Designing a nanobody against a Haladaptatus beta-helix protein

The target is a right-handed parallel beta-helix repeat-containing protein from unclassified Haladaptatus, possibly a single domain of it.

Target sequence: MISSPGTYHITQDIQGGQLAKSCITINASHVTLNGRDHIIIGRGVTDSTAILIQNRMGITDVSVNSVRIRRWNRGVHIVNASQVTVQNVDAWLNAEGVTVWNSSEIKIVGGRLTRNLIGLVVDDSSSQIAVSKAHIEQNQINVDWAYNRSETKTTSNS

Starting nanobody, numbered sequentially along the chain: QVQLVESGGGPVEAGGSLRLSCAASGRTDTILLMAWFRQAPGKEREFLSVLLTFRDYPSIADSVKGRFTMSRDPAKITVYLQMNGLKPEDTAVYYCAAPGPGSTFSDLNENGFADWGQGTQVTVSS

Predicted starting complex, target first:
Amino acid sequence: MISSPGTYHITQDIQGGQLAKSCITINASHVTLNGRDHIIIGRGVTDSTAILIQNRMGITDVSVNSVRIRRWNRGVHIVNASQVTVQNVDAWLNAEGVTVWNSSEIKIVGGRLTRNLIGLVVDDSSSQIAVSKAHIEQNQINVDWAYNRSETKTTSNS
Amino acid sequence: QVQLVESGGGPVEAGGSLRLSCAASGRTDTILLMAWFRQAPGKEREFLSVLLTFRDYPSIADSVKGRFTMSRDPAKITVYLQMNGLKPEDTAVYYCAAPGPGSTFSDLNENGFADWGQGTQVTVSS
Repeated sequence: MISSPGTYHITQDIQGGQLAKSCITINASHVTLNGRDHIIIGRGVTDSTAILIQNRMGITDVSVNSVRIRRWNRGVHIVNASQVTVQNVDAWLNAEGVTVWNSSEIKIVGGRLTRNLIGLVVDDSSSQIAVSKAHIEQNQINVDWAYNRSETKTTSNS
Repeated sequence: QVQLVESGGGPVEAGGSLRLSCAASGRTDTILLMAWFRQAPGKEREFLSVLLTFRDYPSIADSVKGRFTMSRDPAKITVYLQMNGLKPEDTAVYYCAAPGPGSTFSDLNENGFADWGQGTQVTVSS
């Protein structure tokens, strides 16, 4: 669990356990997580999450960079957060690649969300979701979202 | 094991509506998601929608978004597919499915779903 501000690094590949819970939980603001291109491999357990960003009091200013994620119910799950950047994250063979719930000012920059059941999930209470230079393709559903009427963003799939 | 039974199919005129049901029985306490598929004659099976039990809303494939929606009876493991604005190209056998024990949810083709109903025919006439 990452419970204080700072820059954190993944230093080796990670195999998830058999429990329906998160592998890495970020419950503090002002956190940078550098994956260093390591892989976080789950066991396909329902309700499991590779990287959870959540605190009941809210979270702001978090980045998750350069990590590879497969075989989770949710790859990156962002909850009650703002100003979150998911950069150069590769997520494949998950049920949901990146899931955004009740959050705002979320940027997905680069990386690949491919061959998931759902690439990107955005609930209808979330807003200001920007996707640039990310490949969100070859999922059963590439993006499942509801934008509110005050926000419209163009995705880049190159 | 889980048994899935679809119902509610049949003939319908173009522009009409149908509501399909999928009733689950057996060891239903382990079902964490259910999905709808369809297969038209001579075509590959097509994913339509999924409802994960921990989510309040379904995810719907782009090809039918705006016309089809999925829901669940909160008291039972029964899911529904509401189909509006039906077109002749919606003619197919409709299946519900659930992942089996030990399957990963990451496999988006039919190999990741172990429990299938027998299907219900929907025929849309012009």

All structures here are modeled, so every effect on binding is a prediction and not a measurement.

Q: What does Y57F+S103T do? Binder Tyr57 in CDR2 grazes target Val121, Asp123 and Asp144, while Ser103 in CDR3 brushes target Gly44.

A: Predicted binding is improved over the start, and this variant becomes the incumbent. Phe57 packs against target Val121, Asp123 and Arg149, Thr103 lightly touches Gly44 and Val45, and binder Phe54 gains contact with target Asp47. Losing the hydroxyl may let the ring at 57 settle closer, but neither substitution can be credited alone.

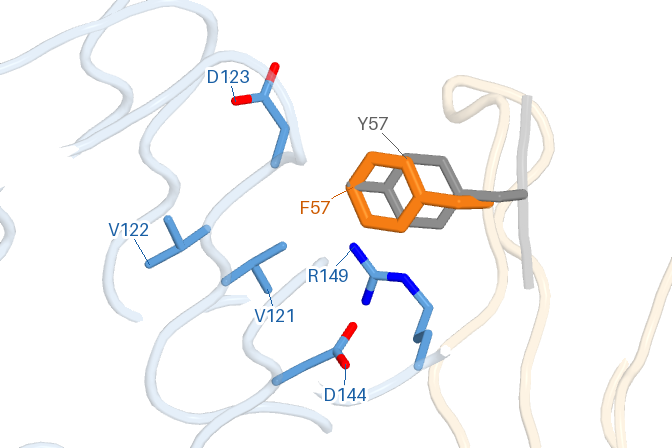
Y57F near target Val121, Asp123, Asp144 and Arg149, with the old side chain gray, the new one orange and target residues blue. In every panel, a dashed line is a polar contact in that particular model; the text goes by what most predictions agree on, which may be fewer bonds.

Q: Binder Ser106 in CDR3 makes only a glancing contact with target Leu93. How does S106L fare?

A: It comes out far behind the incumbent in the prediction. The model cannot place the variant with confidence, so there are no contacts to interpret. Pairing two leucines is chemically reasonable, but the site may lack room for the larger side chain.

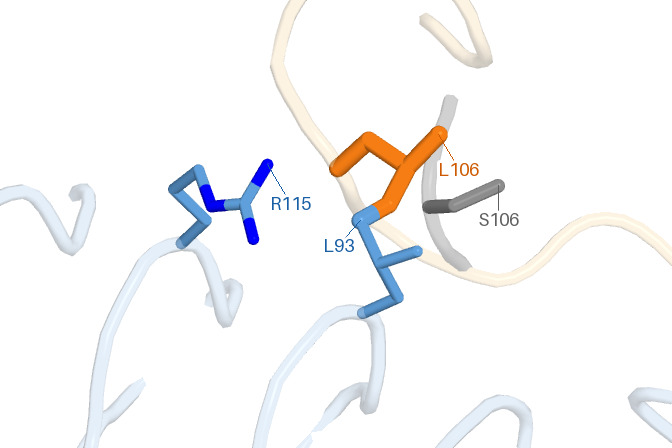
S106L with target Leu93 and Arg115.

Q: What about G102L, at a CDR3 glycine with no lasting contact to the target?

A: Computed binding goes down, and no reliable binding mode emerges. Glycine allows backbone angles that leucine disfavors, so it may help shape the loop without touching the target.

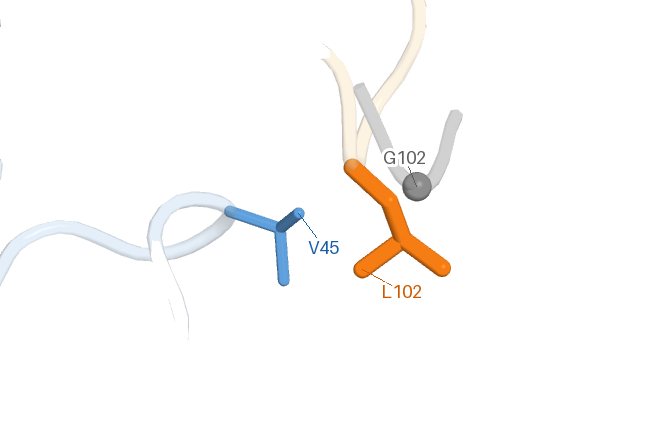
G102L laid onto the earlier design's pose, near target Val45.

Q: In CDR2, binder Phe54 rests on target Asp47, and Phe57 on target Val121, Asp123 and Arg149. What happens with F54R+F57Y?

A: The pair is predicted to destabilize the complex greatly, leaving its arrangement uncertain. Arginine could in principle pair with target Asp47, but it would also sit near target Arg74 and give up an aromatic ring. The return to Tyr57 may contribute too, and the two effects cannot be separated.

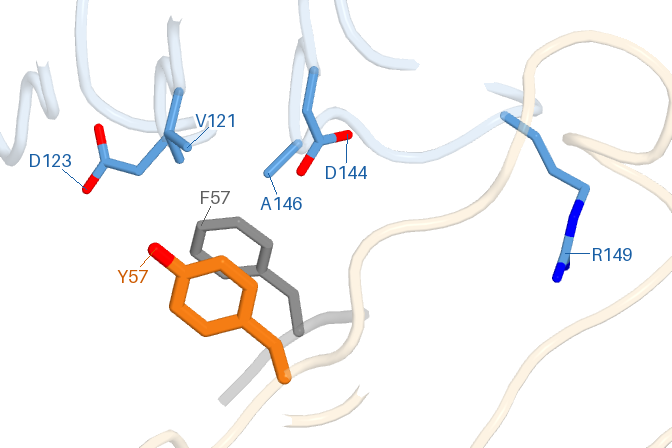
F57Y with target Val121, Asp123, Asp144, Ala146 and Arg149.

Q: How does F54W change things, enlarging the binder ring that lies against target Asp47?

A: It comes out far ahead in the prediction and is the new incumbent. Trp54 packs against target Asp47, Asn73, Arg74 and Ala95, hydrogen bonds to Glu96, and makes a backbone hydrogen bond with Arg74. Binder Phe57 also picks up target Trp101. The indole probably suits this polar patch because it combines a broad flat face with an NH donor.

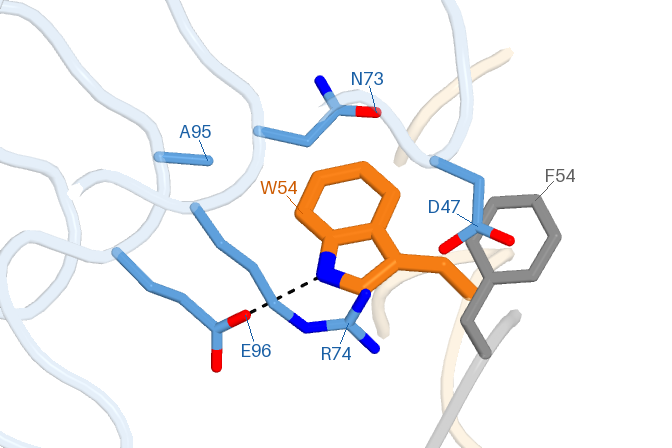
F54W among target Asp47, Asn73, Arg74, Ala95 and Glu96.

Q: Binder Trp54 now spans target Asp47, Asn73, Arg74 and Ala95 and bonds to Glu96. What is the effect of W54Y?

A: Predicted binding is sharply reduced. Tyr54 still hydrogen bonds to target Glu96 but packs only on Asn73, and the backbone bond with Arg74 is gone. Binder Leu52 also loses its contact with target Glu96. A donor alone seems insufficient, which points to the size and shape of the indole.

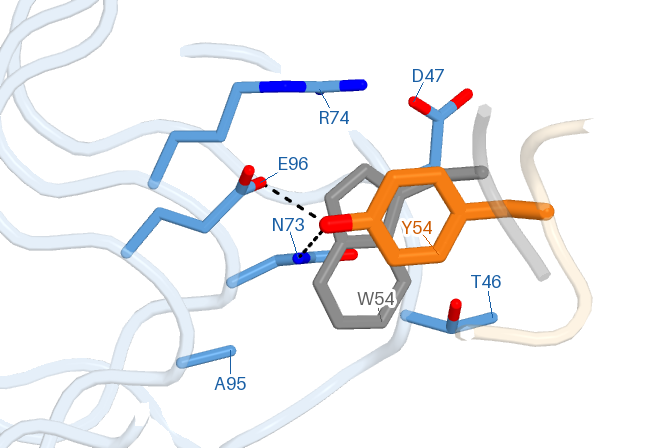
W54Y with target Thr46, Asp47, Asn73, Arg74, Ala95 and Glu96.

Q: Binder Pro58 in CDR2 just reaches target Asp144. Where does P58I land?

A: It is far inferior by the score, and the model finds no convincing placement. So light a contact hardly explains the loss. Proline's rigid ring may instead hold the backbone between binder Phe57 and Ser59, both of which meet the target.

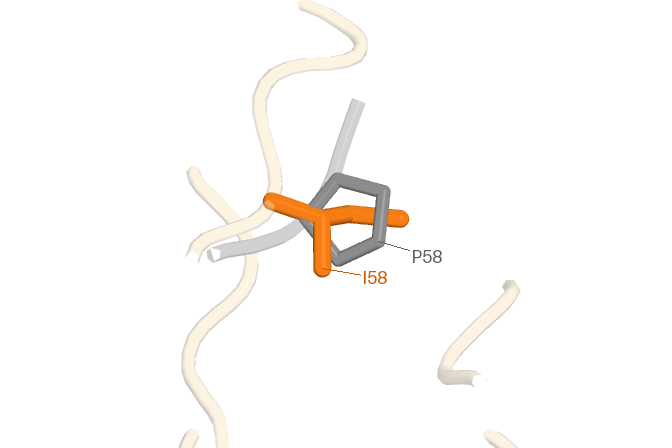
P58I laid onto the earlier design's pose, with no target residue close enough to be drawn.

Q: What follows from F105R? Binder Phe105 in CDR3 sits against target Gly44, Trp72, Asn94 and Ala95.

A: Computed binding goes down steeply. Arg105 only skims target Arg43, Gly44 and Arg71, although binder Arg55 gains a salt bridge to target Asp144. The likely cost is trading a well-seated ring for a positive charge beside two target arginines.

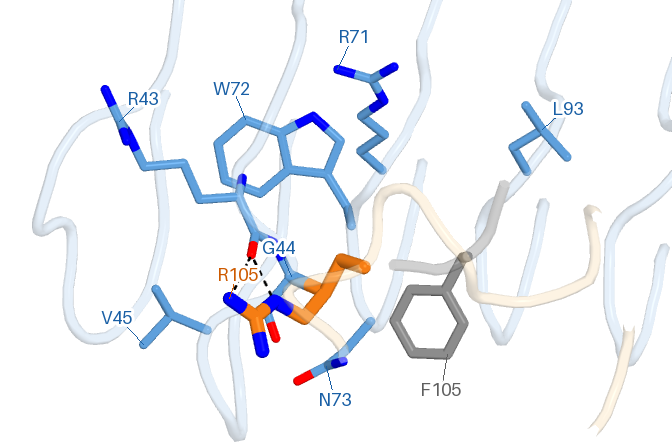
F105R near target Arg43, Gly44, Arg71, Trp72 and Leu93.

Q: With binder Phe57 packed on target Trp101 and Arg149, and Pro58 grazing target Asp144, how does F57L+P58I compare?

A: This variant falls far behind the incumbent in the prediction. Leu57 makes only faint contact with target Ile118, Val121 and Arg149, and Ile58 still brushes Asp144. Binder Leu32 loses its packing on target Thr46, as does Trp54 on target Arg74, suggesting a wider shift. P58I is very costly alone, so leucine's share is unclear.

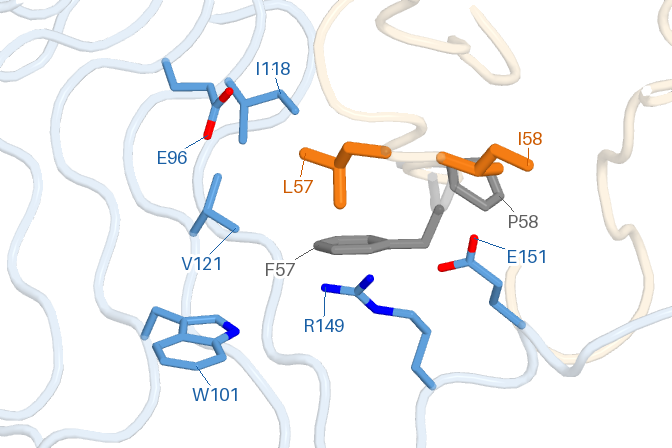
F57L and P58I with target Glu96, Trp101, Ile118, Val121, Arg149 and Glu151.

Q: And F57H, which puts a smaller, polar ring in place of the binder phenylalanine that meets target Trp101 and Arg149?

A: It is predicted to destabilize the complex severely. His57 packs on target Tyr147 instead. Binder Leu52, Trp54 and Ser59 lose their packing on target Glu96, Asp47 and Ile118, respectively. Binder Arg55 gains a salt bridge to target Asp144, and Ser106 reaches target Arg71. A nonpolar ring at 57 may be what keeps CDR2 seated.

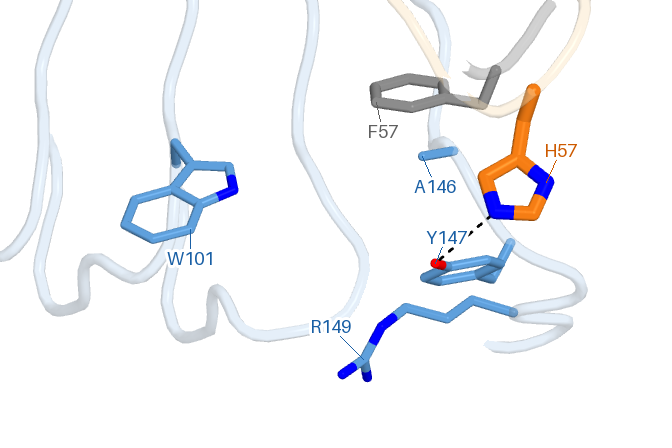
F57H with target Trp101, Ala146, Tyr147 and Arg149.

Q: In CDR2, binder Thr53 lightly touches target Thr46, and Arg55 forms a salt bridge with target Glu96. What comes of T53H+R55G?

A: Predicted binding is greatly reduced, with no dependable model of the complex. Glycine cannot make the salt bridge and may loosen the loop, while histidine adds bulk beside binder Trp54. Either could be responsible.

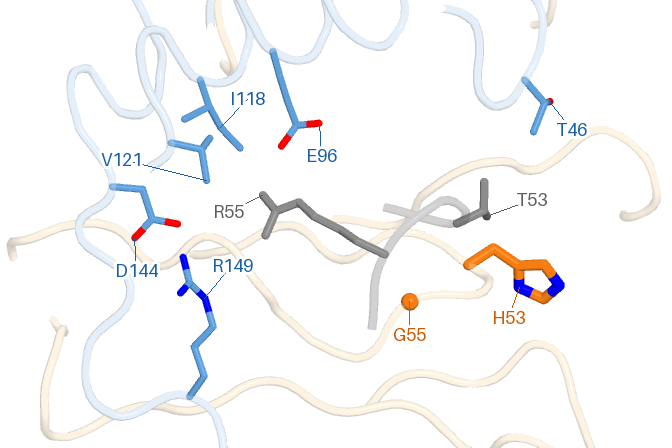
R55G and T53H laid onto the earlier design's pose, near target Thr46, Glu96, Ile118, Val121, Asp144 and Arg149.

Q: Binder Phe113 in CDR3 has no consistent target contact in the incumbent. What does F113I do?

A: The variant is inferior by the score. Ile113 makes no steady contact either, but binder Leu108 loses its backbone hydrogen bond with target Gln140, while Arg55 gains the salt bridge to target Asp144. The effect looks indirect, with the phenyl ring perhaps supporting the fold of CDR3.

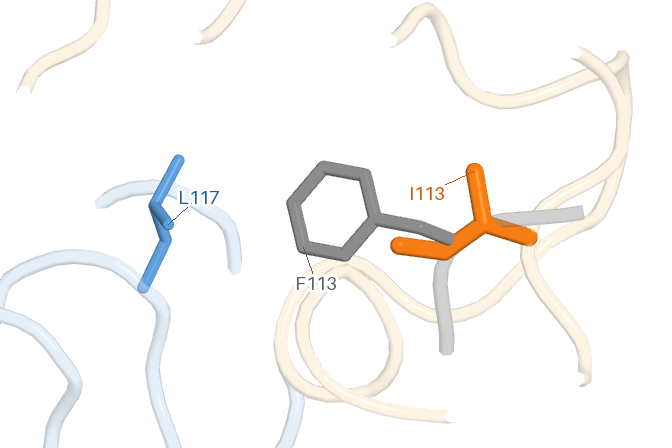
F113I near target Leu117.

Q: How does F57I fare, putting a branched aliphatic side chain where the binder's ring meets target Trp101 and Arg149?

A: Computed binding goes down. Ile57 holds no steady contact with the target, and binder Leu108 comes off target Leu117. Hydrophobicity alone appears not to be enough at 57, where phenylalanine's reach and flat face probably matter.

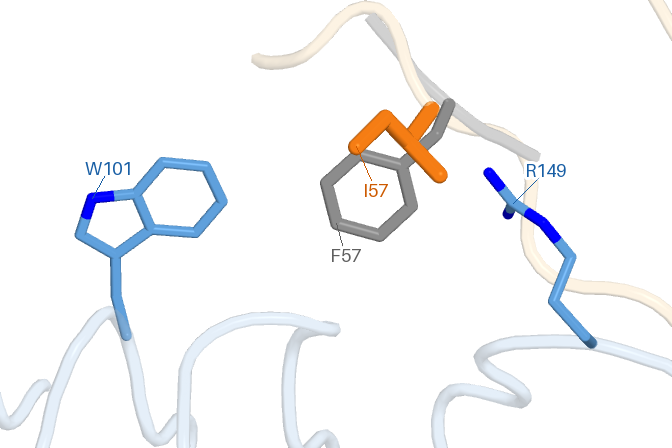
F57I with target Trp101 and Arg149.

Q: Binder Leu108 in CDR3 packs against target Leu117 and shares a backbone hydrogen bond with target Gln140. What happens with L108H?

A: It comes out well behind in the prediction, a large drop, and cannot be positioned reliably. A polar imidazole is probably a poor substitute for leucine against the hydrophobic side chain of target Leu117.

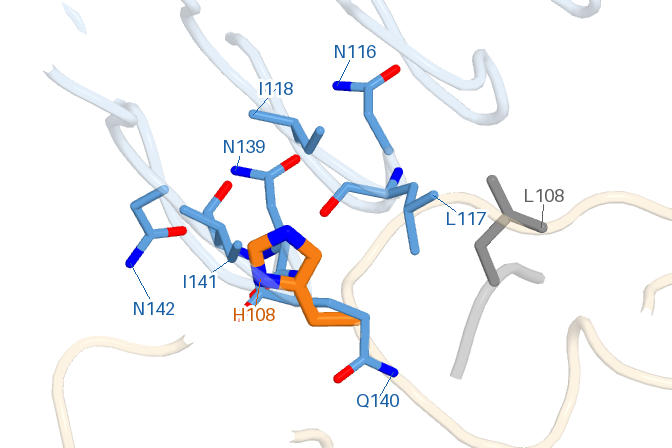
L108H laid onto the earlier design's pose, near target Leu117, Ile118, Gln140 and Ile141.

Q: Binder Leu32 in CDR1 leans on target Thr46. What is the result of L32Q?

A: It is predicted to stabilize the complex and takes over as the incumbent. Gln32 keeps the packing on target Thr46 and adds hydrogen bonds to Thr46, Asn73 and the backbone of Gly44. Its amide can both donate and accept, which likely satisfies polar loop groups that leucine could only cover.

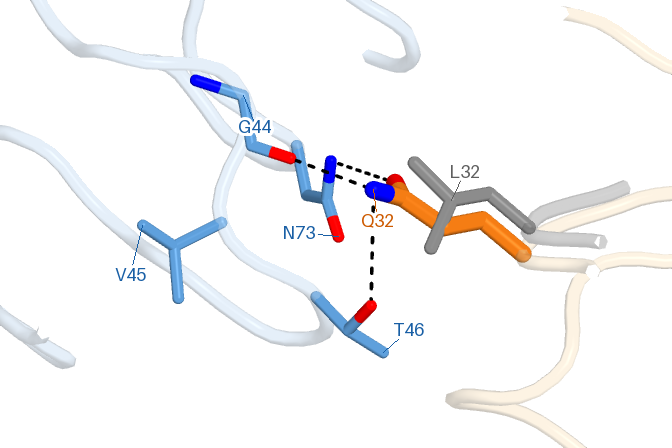
L32Q with target Gly44, Val45, Thr46 and Asn73.

Q: Which design is best overall?

A: The one carrying L32Q+F54W+Y57F+S103T. It comes out far ahead of the start in the prediction, and its interface is modeled with confidence.

Final sequence: QVQLVESGGGPVEAGGSLRLSCAASGRTDTIQLMAWFRQAPGKEREFLSVLLTWRDFPSIADSVKGRFTMSRDPAKITVYLQMNGLKPEDTAVYYCAAPGPGTTFSDLNENGFADWGQGTQVTVSS

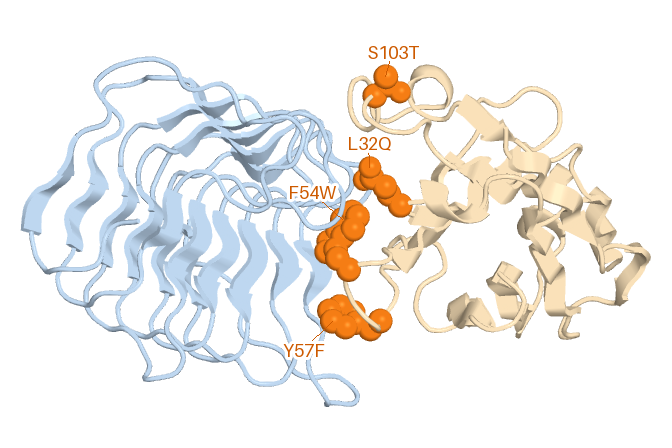
The final complex, with the target pale blue, the binder pale orange and side chains that differ from the start as orange spheres.

Q: What does this target want from a binder?

A: The predictions favor tryptophan at binder position 54, covering target Asp47, Asn73, Arg74 and Ala95 and bonding to Glu96, with glutamine at 32 to hydrogen bond to the neighboring loops. They favor phenylalanine at 57, which in the final model lies on target Trp101, Val121 and Ala146, and at 105, against target Asn94 and Ala95. Thr103 is carried along, but its own value is unresolved.

Around target Leu117, the modeled interface is hydrophobic, using binder Leu33, Leu108 and Phe113, with framework Phe47 nearby on target Gln140 and Ile141. The target's acids take charged or polar partners: binder Arg55 for Glu96, and Ser59 and Lys65 for Asp144. Of these residues, only Leu108 and Phe113 are varied on their own.

The predictions argue against smaller rings at 54, histidine or aliphatic side chains at 57, arginine at 105 and histidine at 108. They also favor keeping binder Pro58, Gly102 and Ser106, which touch little but may preserve loop shape or fit. One added contact is a poor guide, since the salt bridge from binder Arg55 to target Asp144 turns up in several variants with lower predicted binding.